The target is a DUF1292 domain-containing protein from Cohnella.

Target sequence: MKVHIISAKMTHDEETGYVGQIQFEVEQHKQPYEVTIQSDNGRNNWSYALNFGSQSGSEEEIQAVDERLEEDDAFFEQFVIAANNSLKASD

Starting minibinder sequence: SERREEIRRLIEELREYMVRAGVDPNKRRILDIMARLVEEPSEGLYARLELFFSLYKREFQREFPPEYYELLERVVRELLAEREEERRRQ

This is the structural model for those sequences.
Amino acid sequence: MKVHIISAKMTHDEETGYVGQIQFEVEQHKQPYEVTIQSDNGRNNWSYALNFGSQSGSEEEIQAVDERLEEDDAFFEQFVIAANNSLKASD
Amino acid sequence: SERREEIRRLIEELREYMVRAGVDPNKRRILDIMARLVEEPSEGLYARLELFFSLYKREFQREFPPEYYELLERVVRELLAEREEERRRQ
């Protein structure tokens, strides 16, 4: 399953911790996706919410992405990396 | 258990409402997380439910009739309350 990151953003505040928002495509899938990731400390214990990046899409395809996110740490980590790279802004 | 069966019934009532009202497929994905938690609870799924609900809470409040928002919030609260019991088991 080959991913193309469209955009990524990471924010941090004391109440919500680290929240990343990543838009991406998967090769041969019909629609883009958005995944939101969250961790209290920005290092581990990431959780996620996966959605279509459009109004709708293939349920079979999003289920496959969901299974990969849940079961494959290396696949999940690419989204963490993308969001972290966006956090390099000088604030 | 009787608690689990009640939660299943409430999830199905929410599903019937969301289908009938034409709720956005992305927002309806919360139902899948809930259903999985009833059948196969895990710490990861609890965290996903908590995150998903927090992300869309204002939209649910704005778009749902009060009785269905309260039903949704109740199911989320009751599933998250089971989280500590599941930690003890695992």

Every structure and binding outcome described here comes from computational prediction, and none has been measured.

The first trial makes the substitution F52Y in helix 3 of the binder, and the variant is predicted to bind more tightly. The original phenylalanine only grazes target A49 and N51. Tyrosine rests against both of these strand residues and forms hydrogen bonds with target N51 and the backbone of target L50. The added hydroxyl probably accounts for the gain, since it lets the ring engage polar groups along the strand. This variant becomes the parent sequence, the design on which further substitutions are made.

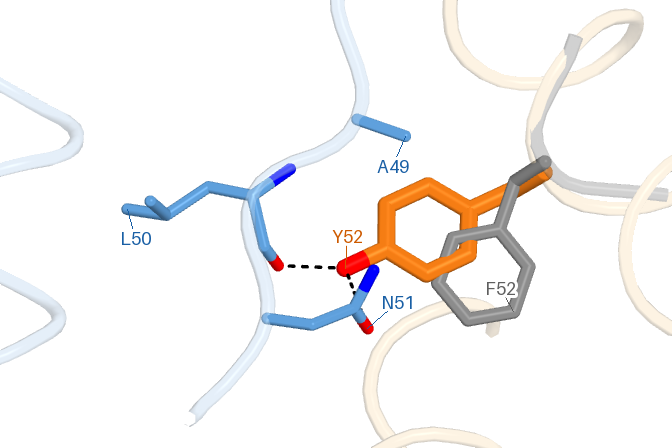
Binder substitution F52Y beside target A49, L50 and N51, with the old side chain in gray, the new one in orange and the target residues in blue. Throughout, dashed lines are the polar contacts of just the one model drawn; the text counts only contacts that most of the models share.

The second trial combines E2M in helix 1 with D32R in helix 2, and the pair is predicted to be harmless but of no benefit. Binder position 2 has no lasting contact with the target in either form. At position 32, the aspartate only brushes target Q63, whereas the longer arginine lies against it and forms a hydrogen bond. Binder R29 also gains a salt bridge to target E59. Added contacts thus need not raise predicted affinity, and the parent sequence is retained.

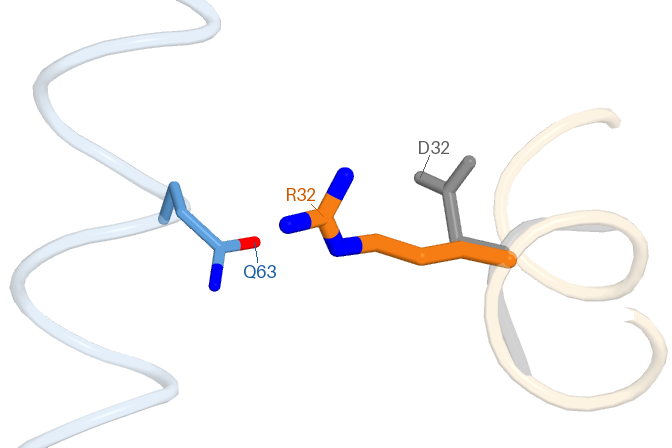
Binder substitution D32R beside target Q63.

With D32H and R36K, both in helix 2, predicted affinity decreases in the third trial. Binder position 32 exchanges a marginal contact with target Q63 for an equally marginal one with D66, and lysine at position 36 preserves the salt bridge to target E70. Lysine may hold that carboxylate less well than the broad guanidinium group of arginine does, but the contacts show no clear loss, and either substitution could be responsible. Neither is kept.

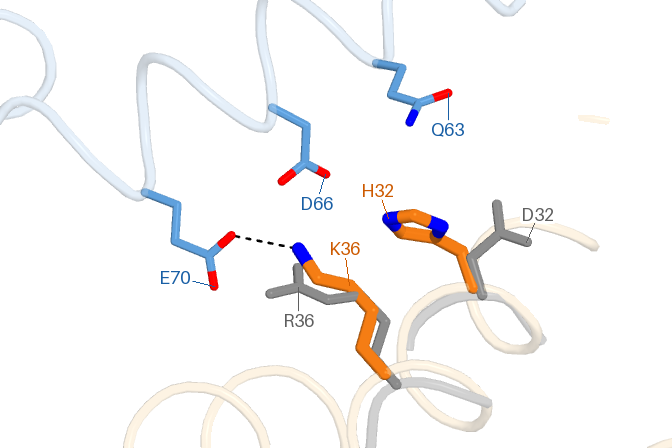
Binder substitutions R36K and D32H with target Q63, D66 and E70.

The fourth trial introduces V23A in a loop, E43D in helix 3 and Y68H in helix 4, giving a poorer predicted binder. None of these positions contacts the target consistently, before or after, although binder R29 now rests against target L50. The contacts do not explain the decline, and the variant is set aside.

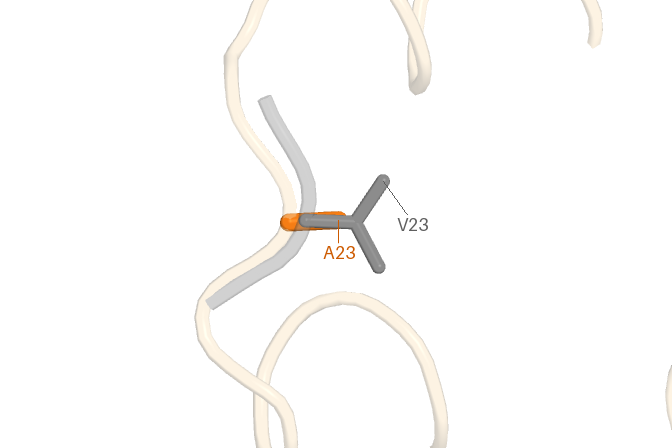
Binder substitution V23A, with no target residue near enough to be drawn.

In the fifth trial, A47Q and L51A in helix 3 make the design far inferior by the score. In the parent sequence, binder A47 forms a backbone hydrogen bond with target S47, while binder L51 lies across the strand residues Q38, Y48 and A49 of the target. The variant cannot be placed on the target with confidence. Alanine would remove much of the leucine's nonpolar surface, and glutamine might crowd a close backbone approach, but the trial does not separate these possibilities. Both substitutions are discarded.

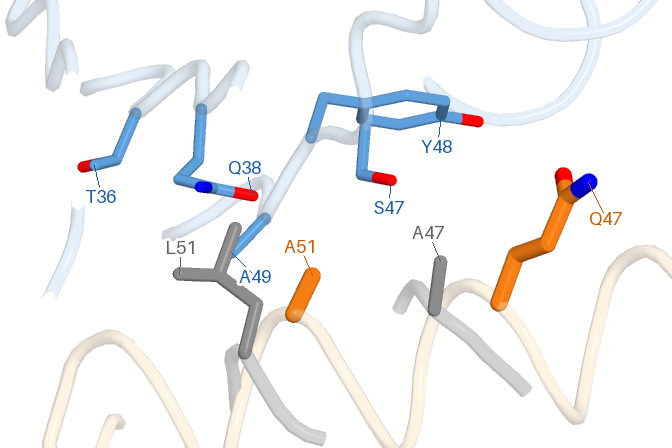
Binder substitutions L51A and A47Q with target T36, Q38, S47, Y48 and A49.

The sixth trial pairs L49V with Y52A, again in helix 3, and predicted affinity increases. Binder position 49 makes no persistent target contact as either residue, and alanine at position 52 gives up all the packing and hydrogen bonding of the tyrosine. Meanwhile, binder R29 gains a salt bridge to target E59, losing one to D66 along with its packing against I62.

Tyrosine was preferred to phenylalanine, yet it is evidently dispensable in this combination. Smaller side chains may let the helix settle differently against the target, although the contacts do not establish this and neither substitution can be credited alone. Both enter the parent sequence.

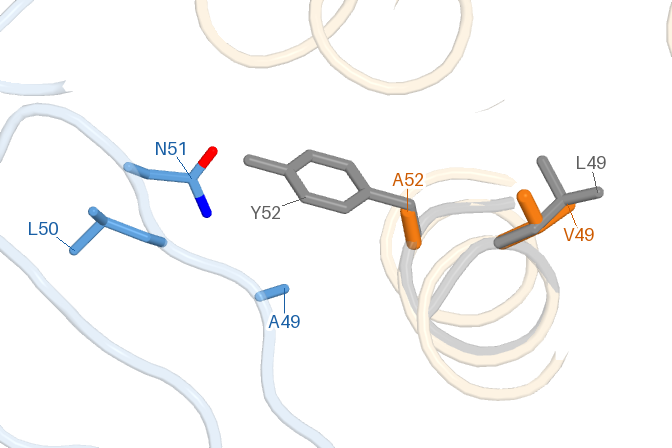
Binder substitutions Y52A and L49V with target A49, L50 and N51.

The seventh trial tests the loop substitution D24I alone, and the variant is predicted to bind much more weakly. The aspartate has only a glancing contact with target Q55. Isoleucine has no stable contact, and the binder shifts on the target. So small a direct loss hardly explains the outcome. Aspartate often caps the beginning of a helix, and D24 immediately precedes helix 2, so it may support the local structure in a way that a branched hydrocarbon cannot. The parent sequence keeps D24.

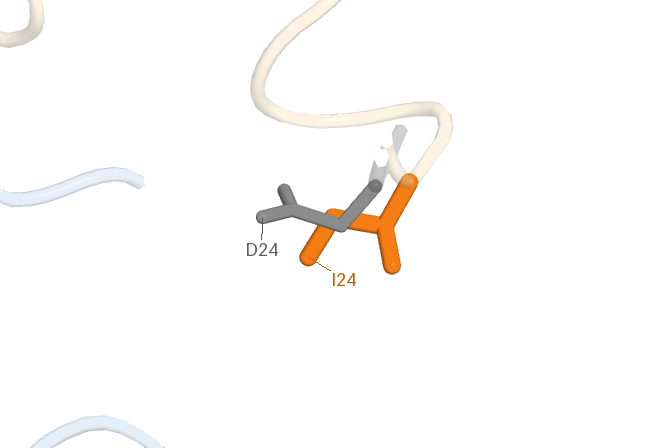
Binder substitution D24I, with the old binder superimposed on the new pose and no target residue close enough to be drawn.

N26S in helix 2 and A47L in helix 3, made together in the eighth trial, are predicted to be very harmful. Binder N26 ordinarily sits against target N51 and F52 and forms a hydrogen bond with the F52 backbone, while binder A47 makes its backbone hydrogen bond with target S47. No reliable bound arrangement emerges for the variant. Serine may be too short to replace the asparagine, or leucine too large to replace the alanine, and neither is carried forward.

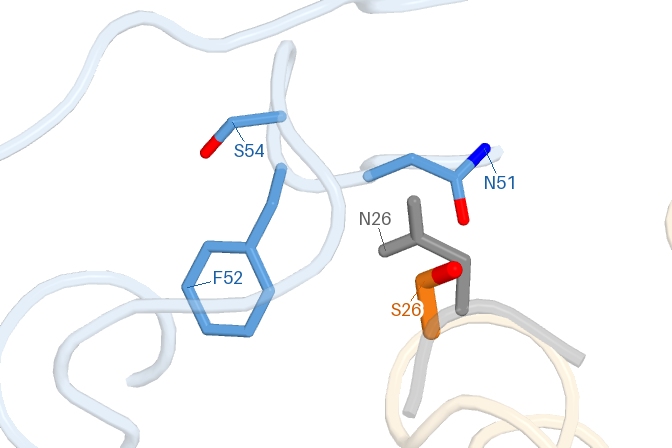
Binder substitution N26S near target N51, F52 and S54, with the variant superimposed on the earlier design's pose.

The ninth trial combines R29K in helix 2 with R48W and Y56N in helix 3, and the result is inferior by the score. In the parent sequence, binder R29 forms a hydrogen bond with the backbone of target L50 and a salt bridge with E59. Binder R48 lies against target Y48, forms a hydrogen bond with it, and pairs with the acidic target residues D66 and E70. Each arginine therefore links a target strand to the target's acidic helix.

The variant adopts a different pose. Binder K29 contacts target E15 and bonds to its backbone, binder W48 rests on target T16, V19 and Q38, and position 56 loses its faint contact with target N51. Loss of the arginine salt bridges plausibly underlies the move, though no substitution is isolated. The parent sequence is unchanged.

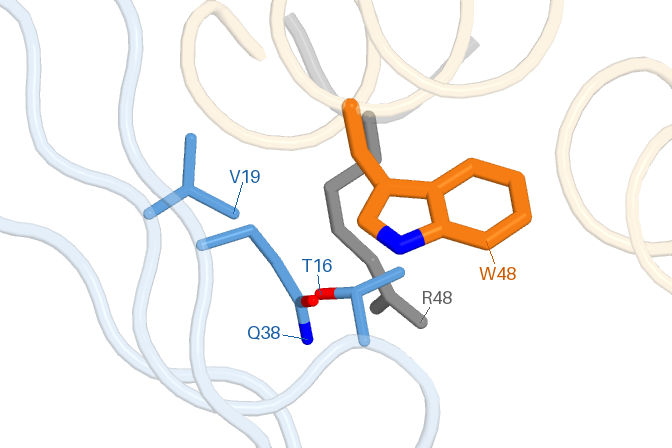
Binder substitution R48W with target T16, V19 and Q38, the old binder being overlaid on the new pose.

In the tenth trial, N26L, A47H and R48N yield a far poorer predicted binder. Its position on the target is uncertain, so only the former contacts can be interpreted. Leucine at binder position 26 has no side-chain amide to offer the backbone of target F52, and histidine at 47 adds bulk beside target S47. Asparagine at 48 lacks the charge and reach with which arginine engages target D66 and E70. Any of these could contribute, and all are rejected.

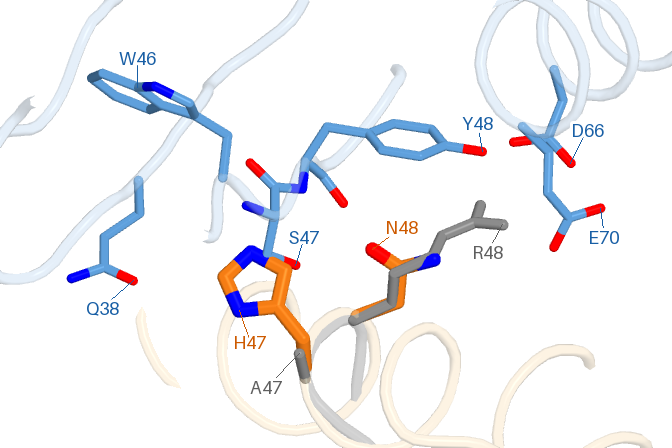
Binder substitutions R48N and A47H, overlaid on the earlier design's pose, with target Q38, W46, S47, Y48, D66 and E70.

Predicted affinity decreases sharply in the eleventh trial, whose only substitution is L51V. The binder's leucine spans target Q38, S47, Y48 and A49, whereas the valine variant has no dependable placement. Valine is also hydrophobic, but it is shorter, branches closer to the backbone and is less favorable in a helix. The site therefore appears to need the reach and shape of leucine, which would also fit the earlier loss in the variant containing L51A. L51 is retained.

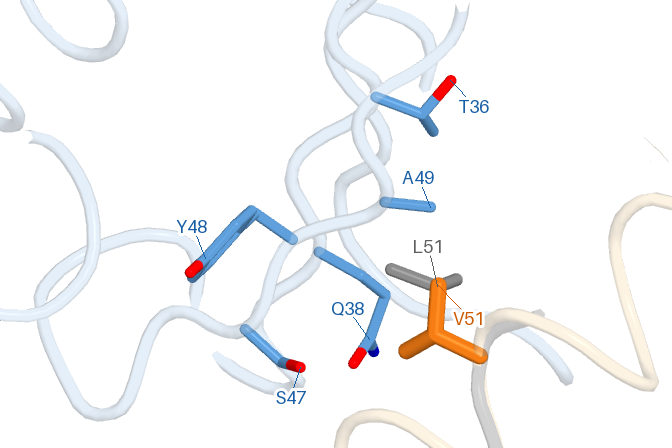
Binder substitution L51V, overlaid on the earlier design's pose, with target T36, Q38, S47, Y48 and A49.

The twelfth trial makes N26F alone, which is predicted to be severely harmful. No bound structure can be assigned with confidence. Phenylalanine cannot form a side-chain hydrogen bond with the backbone of target F52, and its ring may not fit where the asparagine meets target N51 and F52. A change at binder position 26 is thus sufficient for a large predicted loss. Together with the serine and leucine variants, this suggests that both size and polarity matter, and N26 stays.

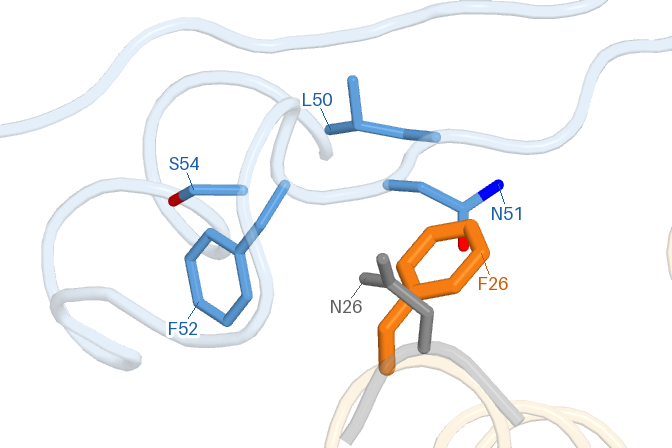
Binder substitution N26F beside target L50, N51, F52 and S54, shown in the earlier design's pose.

The thirteenth trial introduces R3S and I11V in helix 1 together with Y56Q in helix 3, and the variant is superior by the score. Binder positions 3 and 11 have no sustained contact with the target in either design. Binder Y56, which formed a hydrogen bond with target N51 in the starting design, only skims it by this stage, and glutamine makes no regular contact. No new interaction explains the gain, which cannot be assigned to any one substitution. All three join the parent sequence.

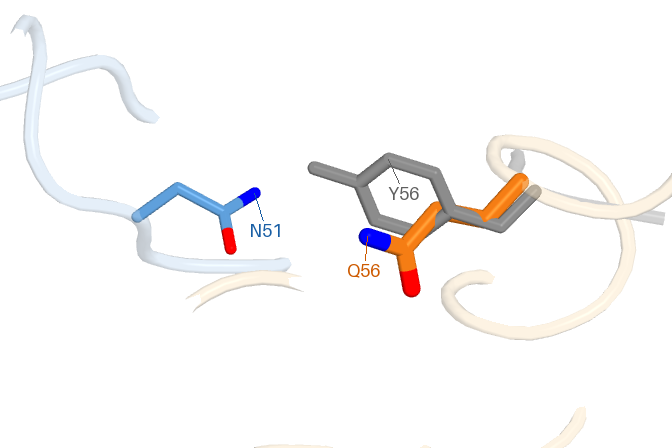
Binder substitution Y56Q beside target N51.

With N26I in helix 2 and L55N in helix 3, the design in the fourteenth trial is predicted to bind far more weakly. It has no well-defined position on the target. Isoleucine removes the amide that served binder position 26 at target N51 and F52, while asparagine puts a polar group where binder L55 lay against target T36. Given the result for N26F, the change at position 26 might suffice, so the importance of L55 remains unresolved. Neither substitution is adopted.

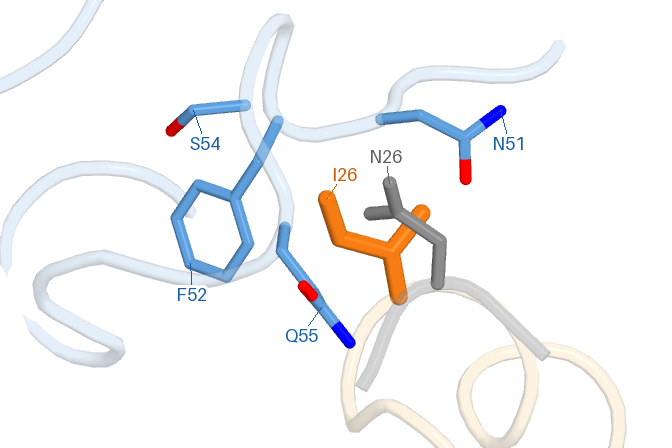
Binder substitution N26I beside target N51, F52, S54 and Q55, shown in the earlier design's pose.

The fifteenth trial, R29G in helix 2, produces a much poorer predicted binder. In the parent sequence, this arginine bonds to the backbone of target L50, pairs with target E59 and leans on target I62. Glycine has no side chain to do this work, and the variant cannot be positioned reliably. Because glycine also tends to destabilize helices, this trial alone cannot distinguish lost contacts from a weakened helix. The substitution is dropped.

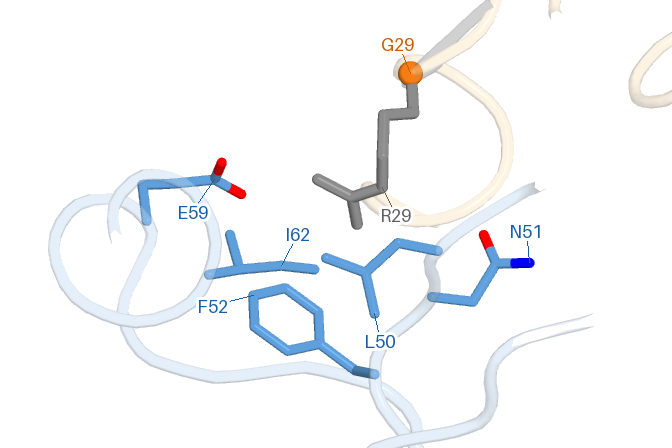
Binder substitution R29G, superimposed on the earlier design's pose, with target L50, N51, F52, E59 and I62.

The sixteenth trial makes R29A at the same position, and predicted affinity again decreases greatly. Once more, no trustworthy complex is obtained. Alanine favors helices but can neither pair with target E59 nor reach as arginine does toward L50 and I62. The similar outcomes for glycine and alanine therefore point to the missing arginine interactions as the likelier cause. R29 remains in the parent sequence.

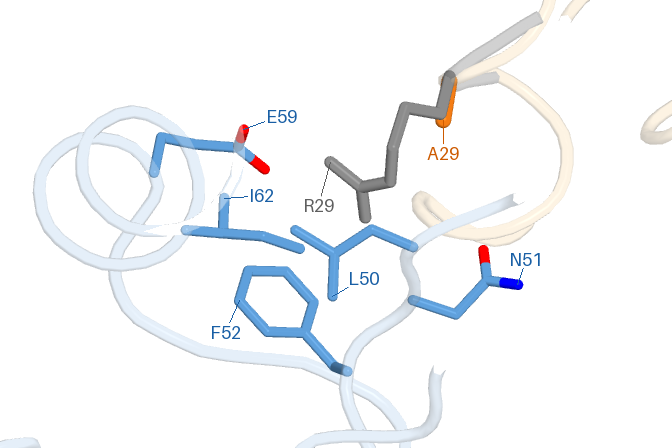
Binder substitution R29A, superimposed on the earlier design's pose, with target L50, N51, F52, E59 and I62.

In the seventeenth trial, D24S, N26Y and R48M together are far inferior by the score. The binder takes up a different pose, in which its S24 and Y26 both form hydrogen bonds with target E59. Y26 lies along target E59, I62 and D66 on the helix, replacing the asparagine's contacts with the strand. Binder M48 rests on target T36, Q38 and Y48 but, being uncharged, cannot retain the salt bridges to D66 and E70. The new contacts apparently fail to compensate for those lost, and the variant is not kept.

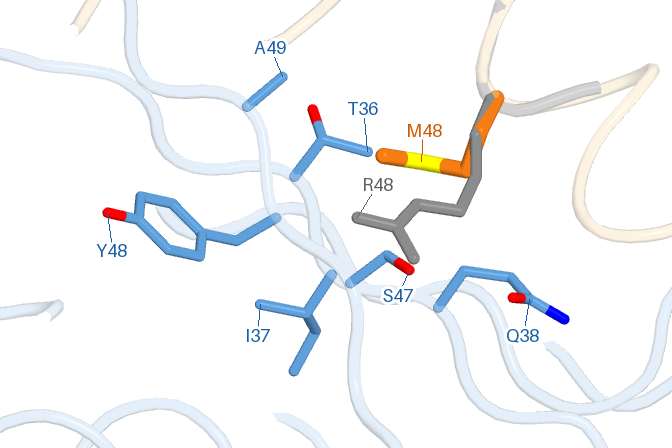
Binder substitution R48M with target T36, I37, Q38, S47, Y48 and A49, the old binder being overlaid on the new pose.

The best design overall is that of the thirteenth trial, which differs from the start by R3S, I11V, L49V, F52A and Y56Q. It is predicted to bind far more tightly than the starting design, and its interface is modelled with confidence.

Final sequence: SESREEIRRLVEELREYMVRAGVDPNKRRILDIMARLVEEPSEGLYARVELAFSLQKREFQREFPPEYYELLERVVRELLAEREEERRRQ

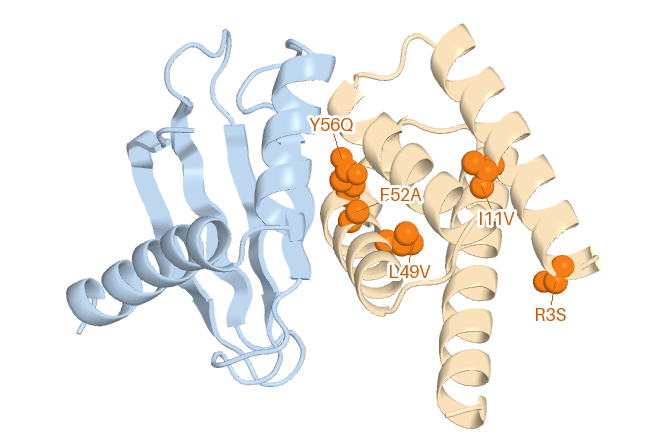
The whole final complex, with the target in pale blue, the binder in pale orange and the side chains that differ from the start as orange spheres.

The predictions favor a binder that engages both the strands of this target and its acidic helix. On binder helix 2, P25 rests against target F52 and S56, and N26 supplies a compact amide at target N51 and the F52 backbone. The long, positively charged side chains of binder R29 and R48 join the two surfaces, the former reaching target L50, E59 and I62 and the latter target Y48, D66 and E70. Binder R36 adds a salt bridge to target E70. On helix 3, position 51 favors leucine over the target's Q38 and S47 to A49. Binder A47, with its backbone hydrogen bond to target S47, and binder L55, against target T36, also seem worth keeping, although they, like R36 and R48, were changed only in combination with other positions.

The predictions disfavor removing the arginine side chain at binder position 29, shortening L51, placing a bulky hydrophobic residue at position 26, or replacing the loop residue D24 with isoleucine. Aromatic side chains are not required at positions 52 and 56. None of the retained substitutions makes a lasting target contact, so the favored course is to preserve the central polar and hydrophobic contacts and to vary the positions outside them.